The target was DNA-directed RNA polymerase subunit Rpo6 from Thermoproteaceae.

Target sequence: MTTSELIERINKLIDVVDKAINKREFYPPRLTKYETARIIGARALQLAMGAQPLVDIQEVGSVDPVLIAMEELRRGLLDFIIVREMPDGKTMRIRLKELLELERTL

Starting antibody Fv, numbered sequentially along each chain: VH: EVQLVQSGAEVKKPGASVKVSCKASGYTFTSVGIHWVRQAPGQGLEWIGGISPKRGRIIYRRKFQGRVTMTADTSTSTVYMELSSLRSEDTAVYYCARQLNYAFDYWGQGTLVTVSS VL: DVQVTQSPSSLSASVGDRVTITCRSSQSLLPYVDIIVLSWYLHKPGKAPQLLIYEGSTRASGVPDRFSGSGSGTDFTLTISSLQPEDFATYYCMQDVTYQKTFGQGTKVEIK

The predicted pose of the binder on its target:
């Protein structure tokens, strides 16, 4: 395979991905309740194991790791990757911060 | 103080295009979205679309897809909405509005667009 | 698209009356992050719309406490506890579940 042929295949793949995003009105679906629960649970475990809170505990009013994680999520401070299986069997990956930005500005 | 200042009223013929500007001030332009909402005479509010300037992401109401274009110029903190193939039913007051979270918290003064033959 | 329907379409009331306006969604909203994506606006002729309530029940900055929002699921209510002369306006709800925002048809509040 020549370099020109490889570039052509890469460009076709990019176009397919762009069209799939456009069918979804250019943006991924909103964060689901199940994804929210998994994010809060994972973060609460990190906090219980000694991770430093990203928020002021006095502002939260609790040392409960679940409540702290919920506030961190609400403020958009968590840096997680959301992985979703699309109908065609492929996976979509999006940063949590990017998804929340889209939800709050669009 | 947050302000959204729109361009002046326009009179257009059917089939023409109109481009309305919305200049933002008093906040970090790239941190929030700018959306457009119109009200035709005797009608309610109708959302047209919006732009998130940080990444240049755009969403249009489906019925306007293909007729509307939204752009942002970060150097002047200005958003533009262009509506093409104008019809008389496009006569309306066009507002820009700032979206923070899930609501429109600040609005421009409105721009009357009149489409008449 | 998710549709929202307001009731009533218009009403007449006196200064001091308690006024209730409802907004009903065509779909039962499943909260994505426990945030209600419904807002309420006041609109007077010749003026820009004004945000009153966001996230279902939170008053926007500078909005008097006589305005309150409540509800969940598909049914939402804006209440004006003691109507004032400046509250003569058309009120709109808006939903934002799917990025395709829709407004209710409006409720015109007229003072007797």

All structures and binding effects here were computed, not measured.

Adding H:Y102H to the starting design, the initial template, was predicted to weaken binding (H: and L: mark the binder's heavy and light chains, and target residues have no prefix). This put a smaller, more polar ring in CDR-H3, but neither version had a reliable pose to explain the loss.

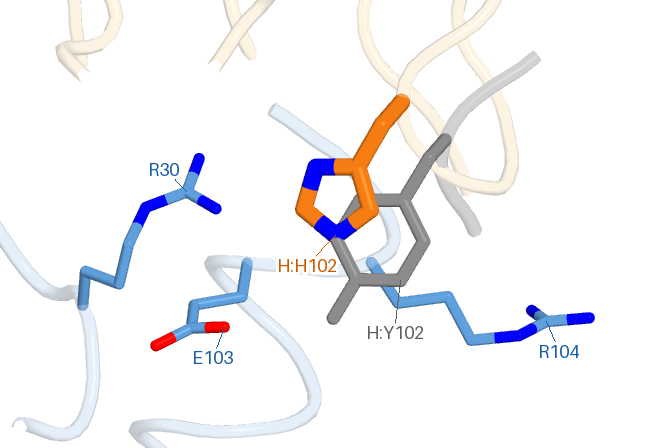
H:Y102H, with the old side chain in gray, the new one in orange, and target R30, E103 and R104 in blue. Here and below, any dashes link polar atoms that lie close in one sampled model; the text counts only contacts that most of the models share.

With L:Y99L installed, the Fv was a poorer binder in the model. Leucine kept this CDR-L3 position hydrophobic while giving up the ring and hydroxyl. The pose remained uncertain, so no particular contact could be blamed.

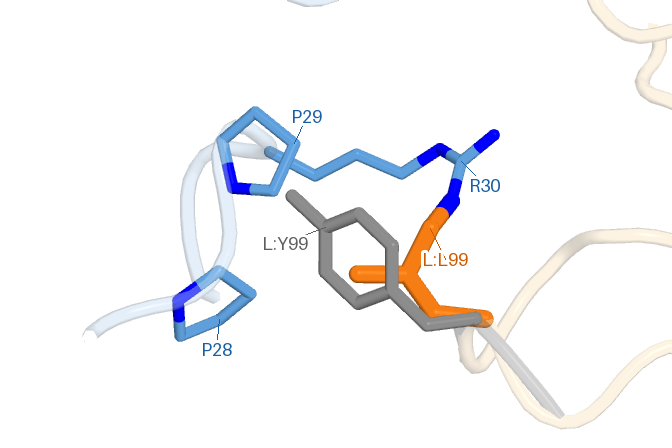
L:Y99L with target P28, P29 and R30, the template overlaid on the mutant's pose.

H:Y102L amounted to a predicted downgrade, again without a dependable pose. Histidine and leucine had both fallen short of tyrosine, suggesting that neither a ring nor hydrophobicity alone was enough here.

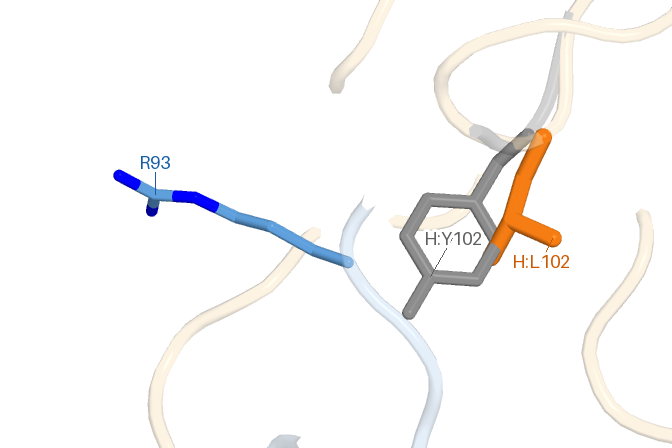
H:Y102L with target R93, the template overlaid on the mutant's pose.

Adding H:G50Y/H:I58Y made computed binding weaker. Two bulky rings went into CDR-H2 together, and with the complex still poorly defined, the cause was unclear. The starting design remained the template.

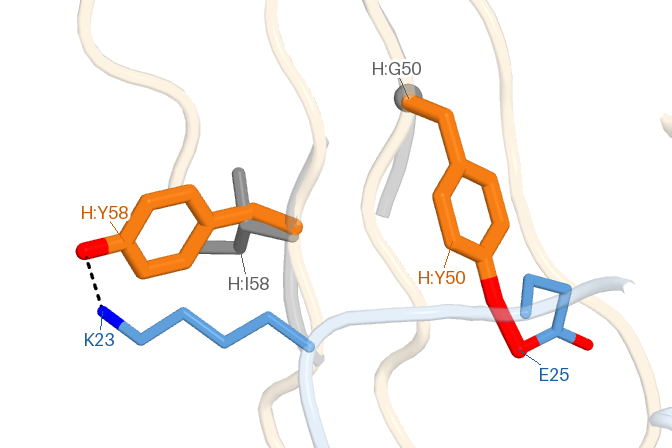
H:G50Y/H:I58Y with target K23 and E25, the template overlaid on the mutant's pose.

With H:R55F in place, the Fv was predicted to be a far superior binder. A credible pose emerged, in which the CDR-H2 phenylalanine lay against the target's helical E98, E101 and L102. Arginine might have seemed the natural partner for glutamates, but the ring probably did better by covering the leucine and the glutamates' hydrocarbon stems. This mutant became the template.

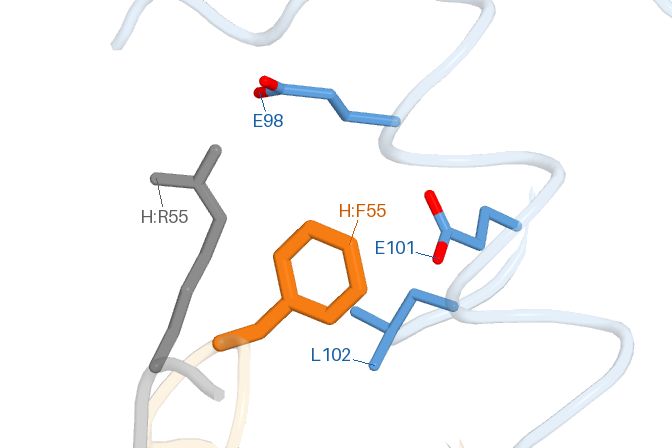
H:R55F with target E98, E101 and L102, the earlier binder overlaid on the mutant's pose.

H:Q99F/L:P31N counted as an upgrade to modelled binding. In CDR-H3, H:Q99 had rested against R104, T105 and L106 and hydrogen-bonded to the R104 backbone, and phenylalanine kept the packing without the bond. In CDR-L1, L:N31 only grazed E103, where proline had made no consistent contact.

Elsewhere, the L:D96 backbone gained a hydrogen bond to R30, while R104 lost its backbone bond with H:Y102 and its salt bridge with L:E55. Better nonpolar burial of the target's C-terminal end may have outweighed those losses, though neither substitution was tested alone. Both were carried forward.

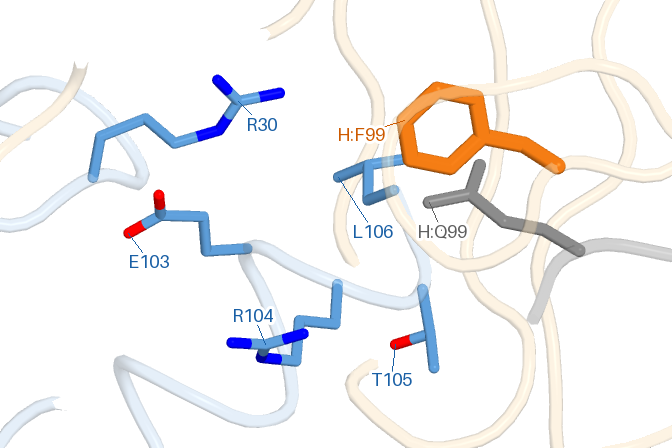
H:Q99F with target R30, E103, R104, T105 and L106.

Introducing L:Y99T was predicted to loosen binding. Tyrosine had stretched along the target loop at P28, P29 and R30, whereas threonine reached only R30. Contacts around T105 also shifted, with H:H35 and H:S52 gaining hydrogen bonds as H:V32 lost its packing and H:G33 its backbone bond. Aromatic rings stack well on prolines, which might explain why both leucine and threonine fell short.

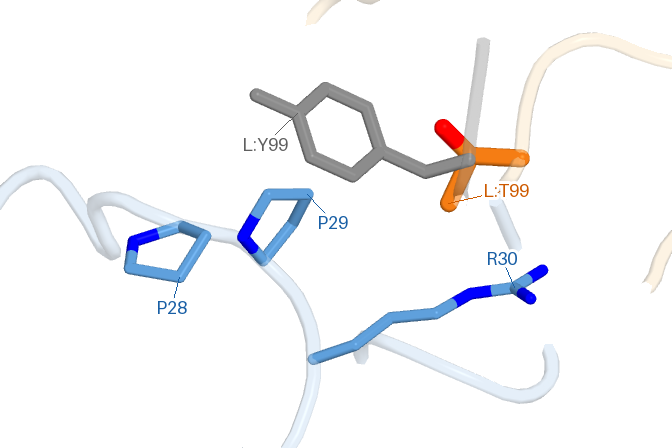
L:Y99T with target P28, P29 and R30.

With L:D96W installed, the model gave a far inferior binder. The CDR-L3 aspartate had held R30 through a salt bridge and a backbone hydrogen bond, and tryptophan gave up both to lean on E103. H:Y102 regained its backbone bond with R104 but lost its bond to E103, and some packing on T105 and L73 disappeared. Removing the charge partner of R30 was probably the main cost.

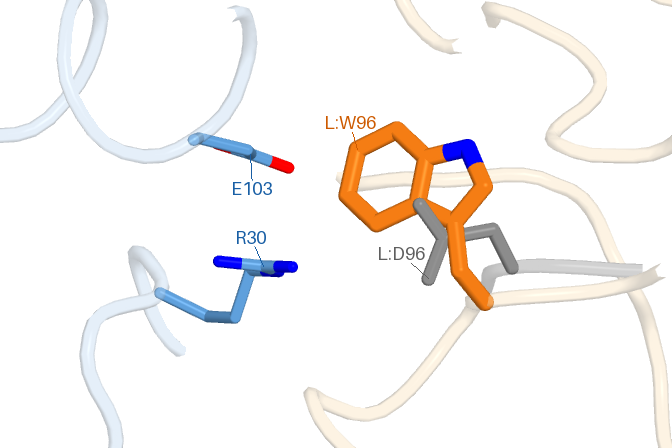
L:D96W with target R30 and E103.

H:G50F/H:L100Q was a steep downgrade to predicted binding, and the pose became unreliable. H:G50 had only brushed L106, and H:L100 in CDR-H3 had been just as lightly engaged with R104 and T105, so direct contacts explained little. Both mutants with a ring in place of H:G50 fared badly, hinting at limited room, but each carried a second substitution.

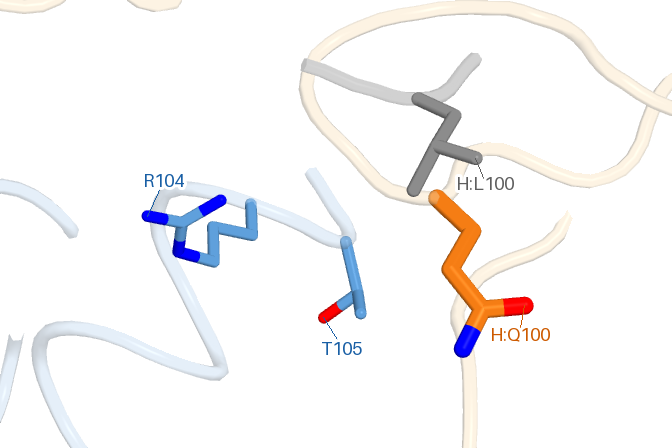
H:L100Q with target R104 and T105.

Adding L:Y32N tightened computed binding. The CDR-L1 tyrosine had lain against T36, L73, L100 and E103. Asparagine instead hydrogen-bonded to the backbone of target L31, nestled against T32 and K33, and bonded to T36 through its own backbone. Next door, L:V33 exchanged R74 for L100, and L:D34 gained packing against M70 and R74. The smaller polar residue seemed to let the loop settle more favorably, and it joined the template.

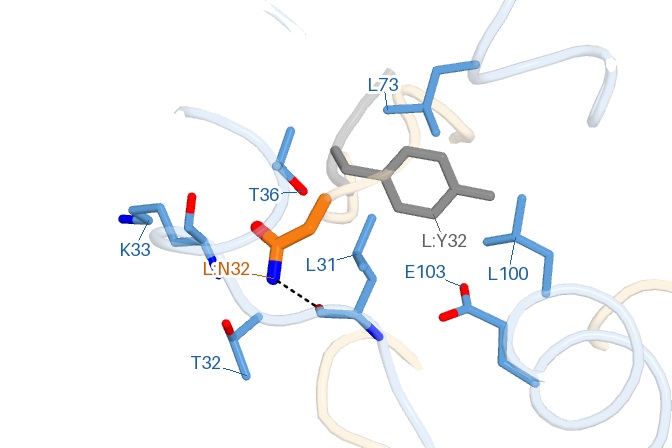
L:Y32N with target L31, T32, K33, T36, L73, L100 and E103.

Carrying H:I59Y/L:D96F, the Fv was predicted to be a much poorer binder. In CDR-H2, H:Y59 kept isoleucine's contact with L106 and added P29, but L:F96 traded the R30 salt bridge for packing against E103. Hydrogen bonds from H:R57 to the Y27 backbone and from H:Y102 to E103 also vanished, although H:Y102 recovered its backbone bond with R104. The resemblance to L:D96W pointed to the lost aspartate, without clearing H:I59Y.

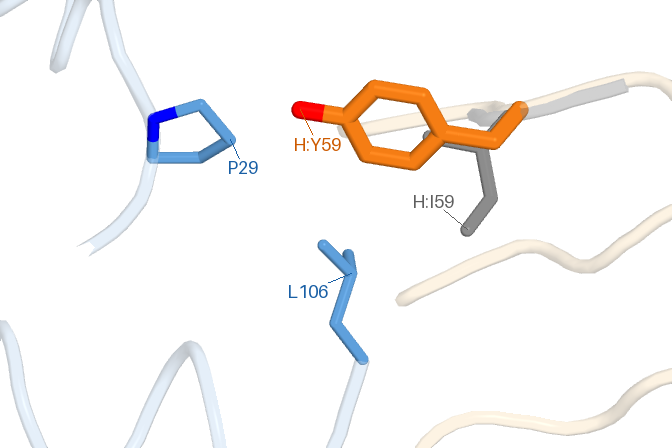
H:I59Y with target P29 and L106, the template overlaid on the mutant's pose.

H:G33E/H:Y102Q came out as a major downgrade in the model, leaving no trustworthy pose. In the template, H:G33 of CDR-H1 had paired backbone to backbone with T105, while H:Y102 hydrogen-bonded to E103 and lay against E103 and R104. Glutamate may have crowded that close approach, and glutamine lacked the ring, but their effects could not be separated.

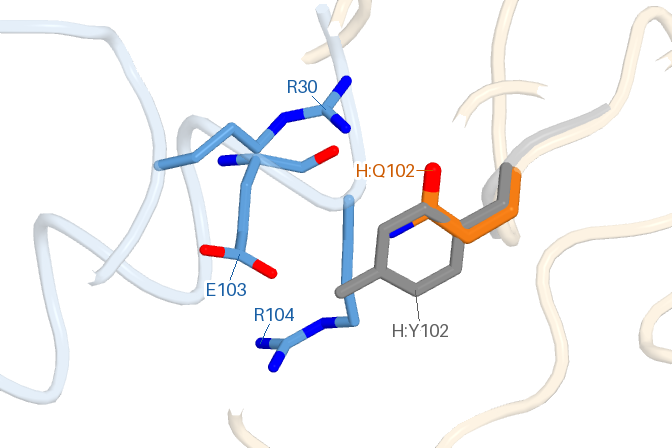
H:Y102Q with target R30, E103 and R104, the mutant overlaid on the template's pose.

Adding H:Y102R/L:N32T weakened predicted binding. Arginine looked reasonable, keeping tyrosine's packing partners while forming a salt bridge with E103 and a backbone bond with R104. Threonine kept the bond to the target's L31 backbone and the K33 contact, but let go of T32 and T36, and its neighbors lost packing on L100, M70 and R74. A looser CDR-L1 may have outweighed the new charge pair, or the tyrosine may have been missed again.

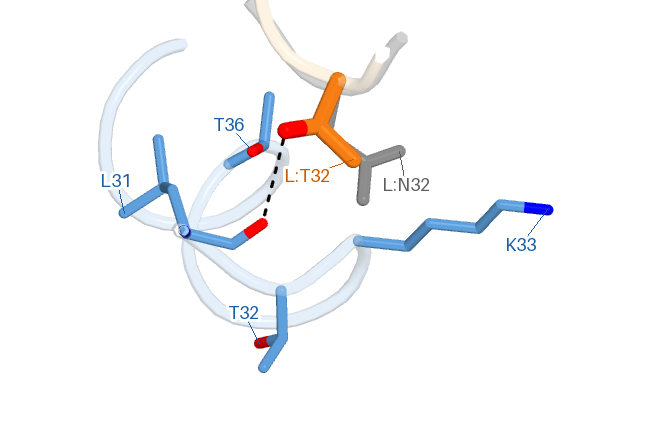
L:N32T with target L31, T32, K33 and T36.

With L:V33P installed, the Fv was modelled as an inferior binder. Valine had touched target L31, L73 and L100, whereas proline sat against M70, L73 and R74. L:N32 lost its T32 packing and its backbone bond to T36, and L:D34 lost M70. Proline's restricted backbone apparently fitted poorly with the rest of CDR-L1 as it stood.

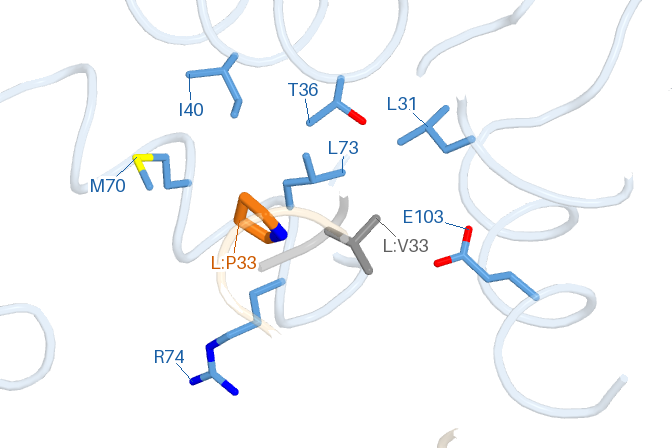
L:V33P with target L31, T36, M70, L73 and R74.

L:V33P/L:D34G registered as a predicted upgrade. This time proline settled against target L31, L100 and E103 and made a backbone-to-backbone hydrogen bond with R74. Glycine only skimmed R74, giving up aspartate's salt bridge, backbone bond and packing there, along with the M70 contact. L:N32 now packed against T36 instead of bonding to it, and H:Y102 regained its backbone bond with R104. Since proline alone had hurt, glycine made the difference in this pairing, plausibly by providing flexibility beside a rigid residue. Both were kept.

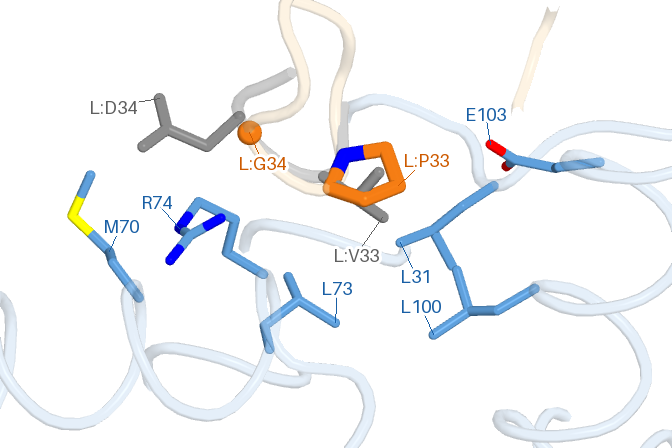
L:V33P/L:D34G with target L31, M70, L73, R74, L100 and E103.

The best design overall was H:R55F/H:Q99F/L:P31N/L:Y32N/L:V33P/L:D34G, which had a confidently modelled interface and was predicted to bind far better than the start.

Final sequence: VH: EVQLVQSGAEVKKPGASVKVSCKASGYTFTSVGIHWVRQAPGQGLEWIGGISPKFGRIIYRRKFQGRVTMTADTSTSTVYMELSSLRSEDTAVYYCARFLNYAFDYWGQGTLVTVSS VL: DVQVTQSPSSLSASVGDRVTITCRSSQSLLNNPGIIVLSWYLHKPGKAPQLLIYEGSTRASGVPDRFSGSGSGTDFTLTISSLQPEDFATYYCMQDVTYQKTFGQGTKVEIK

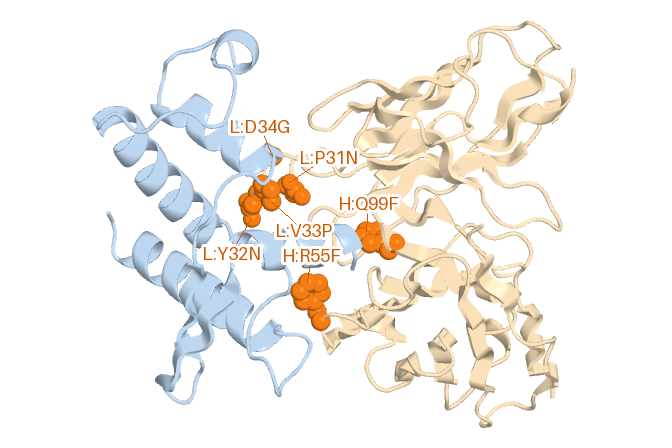
The whole final complex, with the target in pale blue, the binder in pale orange, and side chains that differ from the start as orange spheres.

Taken together, the predictions favored a heavy chain that wrapped the target's C-terminal stretch in aromatics: H:F55 against E98, E101 and L102, H:F99 against R104 through L106, and H:Y102 against E103 and R104. Polar contacts surrounded them, including backbone bonds from H:G33 to T105 and H:N101 to R104, and salt bridges from H:K54 to E101 and L:E55 to R104. On the light chain, they favored the acidic L:D96 facing R30, the aromatic L:Y99 beside P29 and R30, and a compact CDR-L1, with polar L:N32 bonding to the target backbone ahead of the L:P33 and L:G34 pair.

They disfavored large aromatics in place of L:D96, smaller nonaromatic residues in place of L:Y99, the replacements tried for H:Y102, and L:P33 without its neighboring glycine. Adding bulk at H:G33 or H:G50 also looked risky, though that evidence came only from double mutants.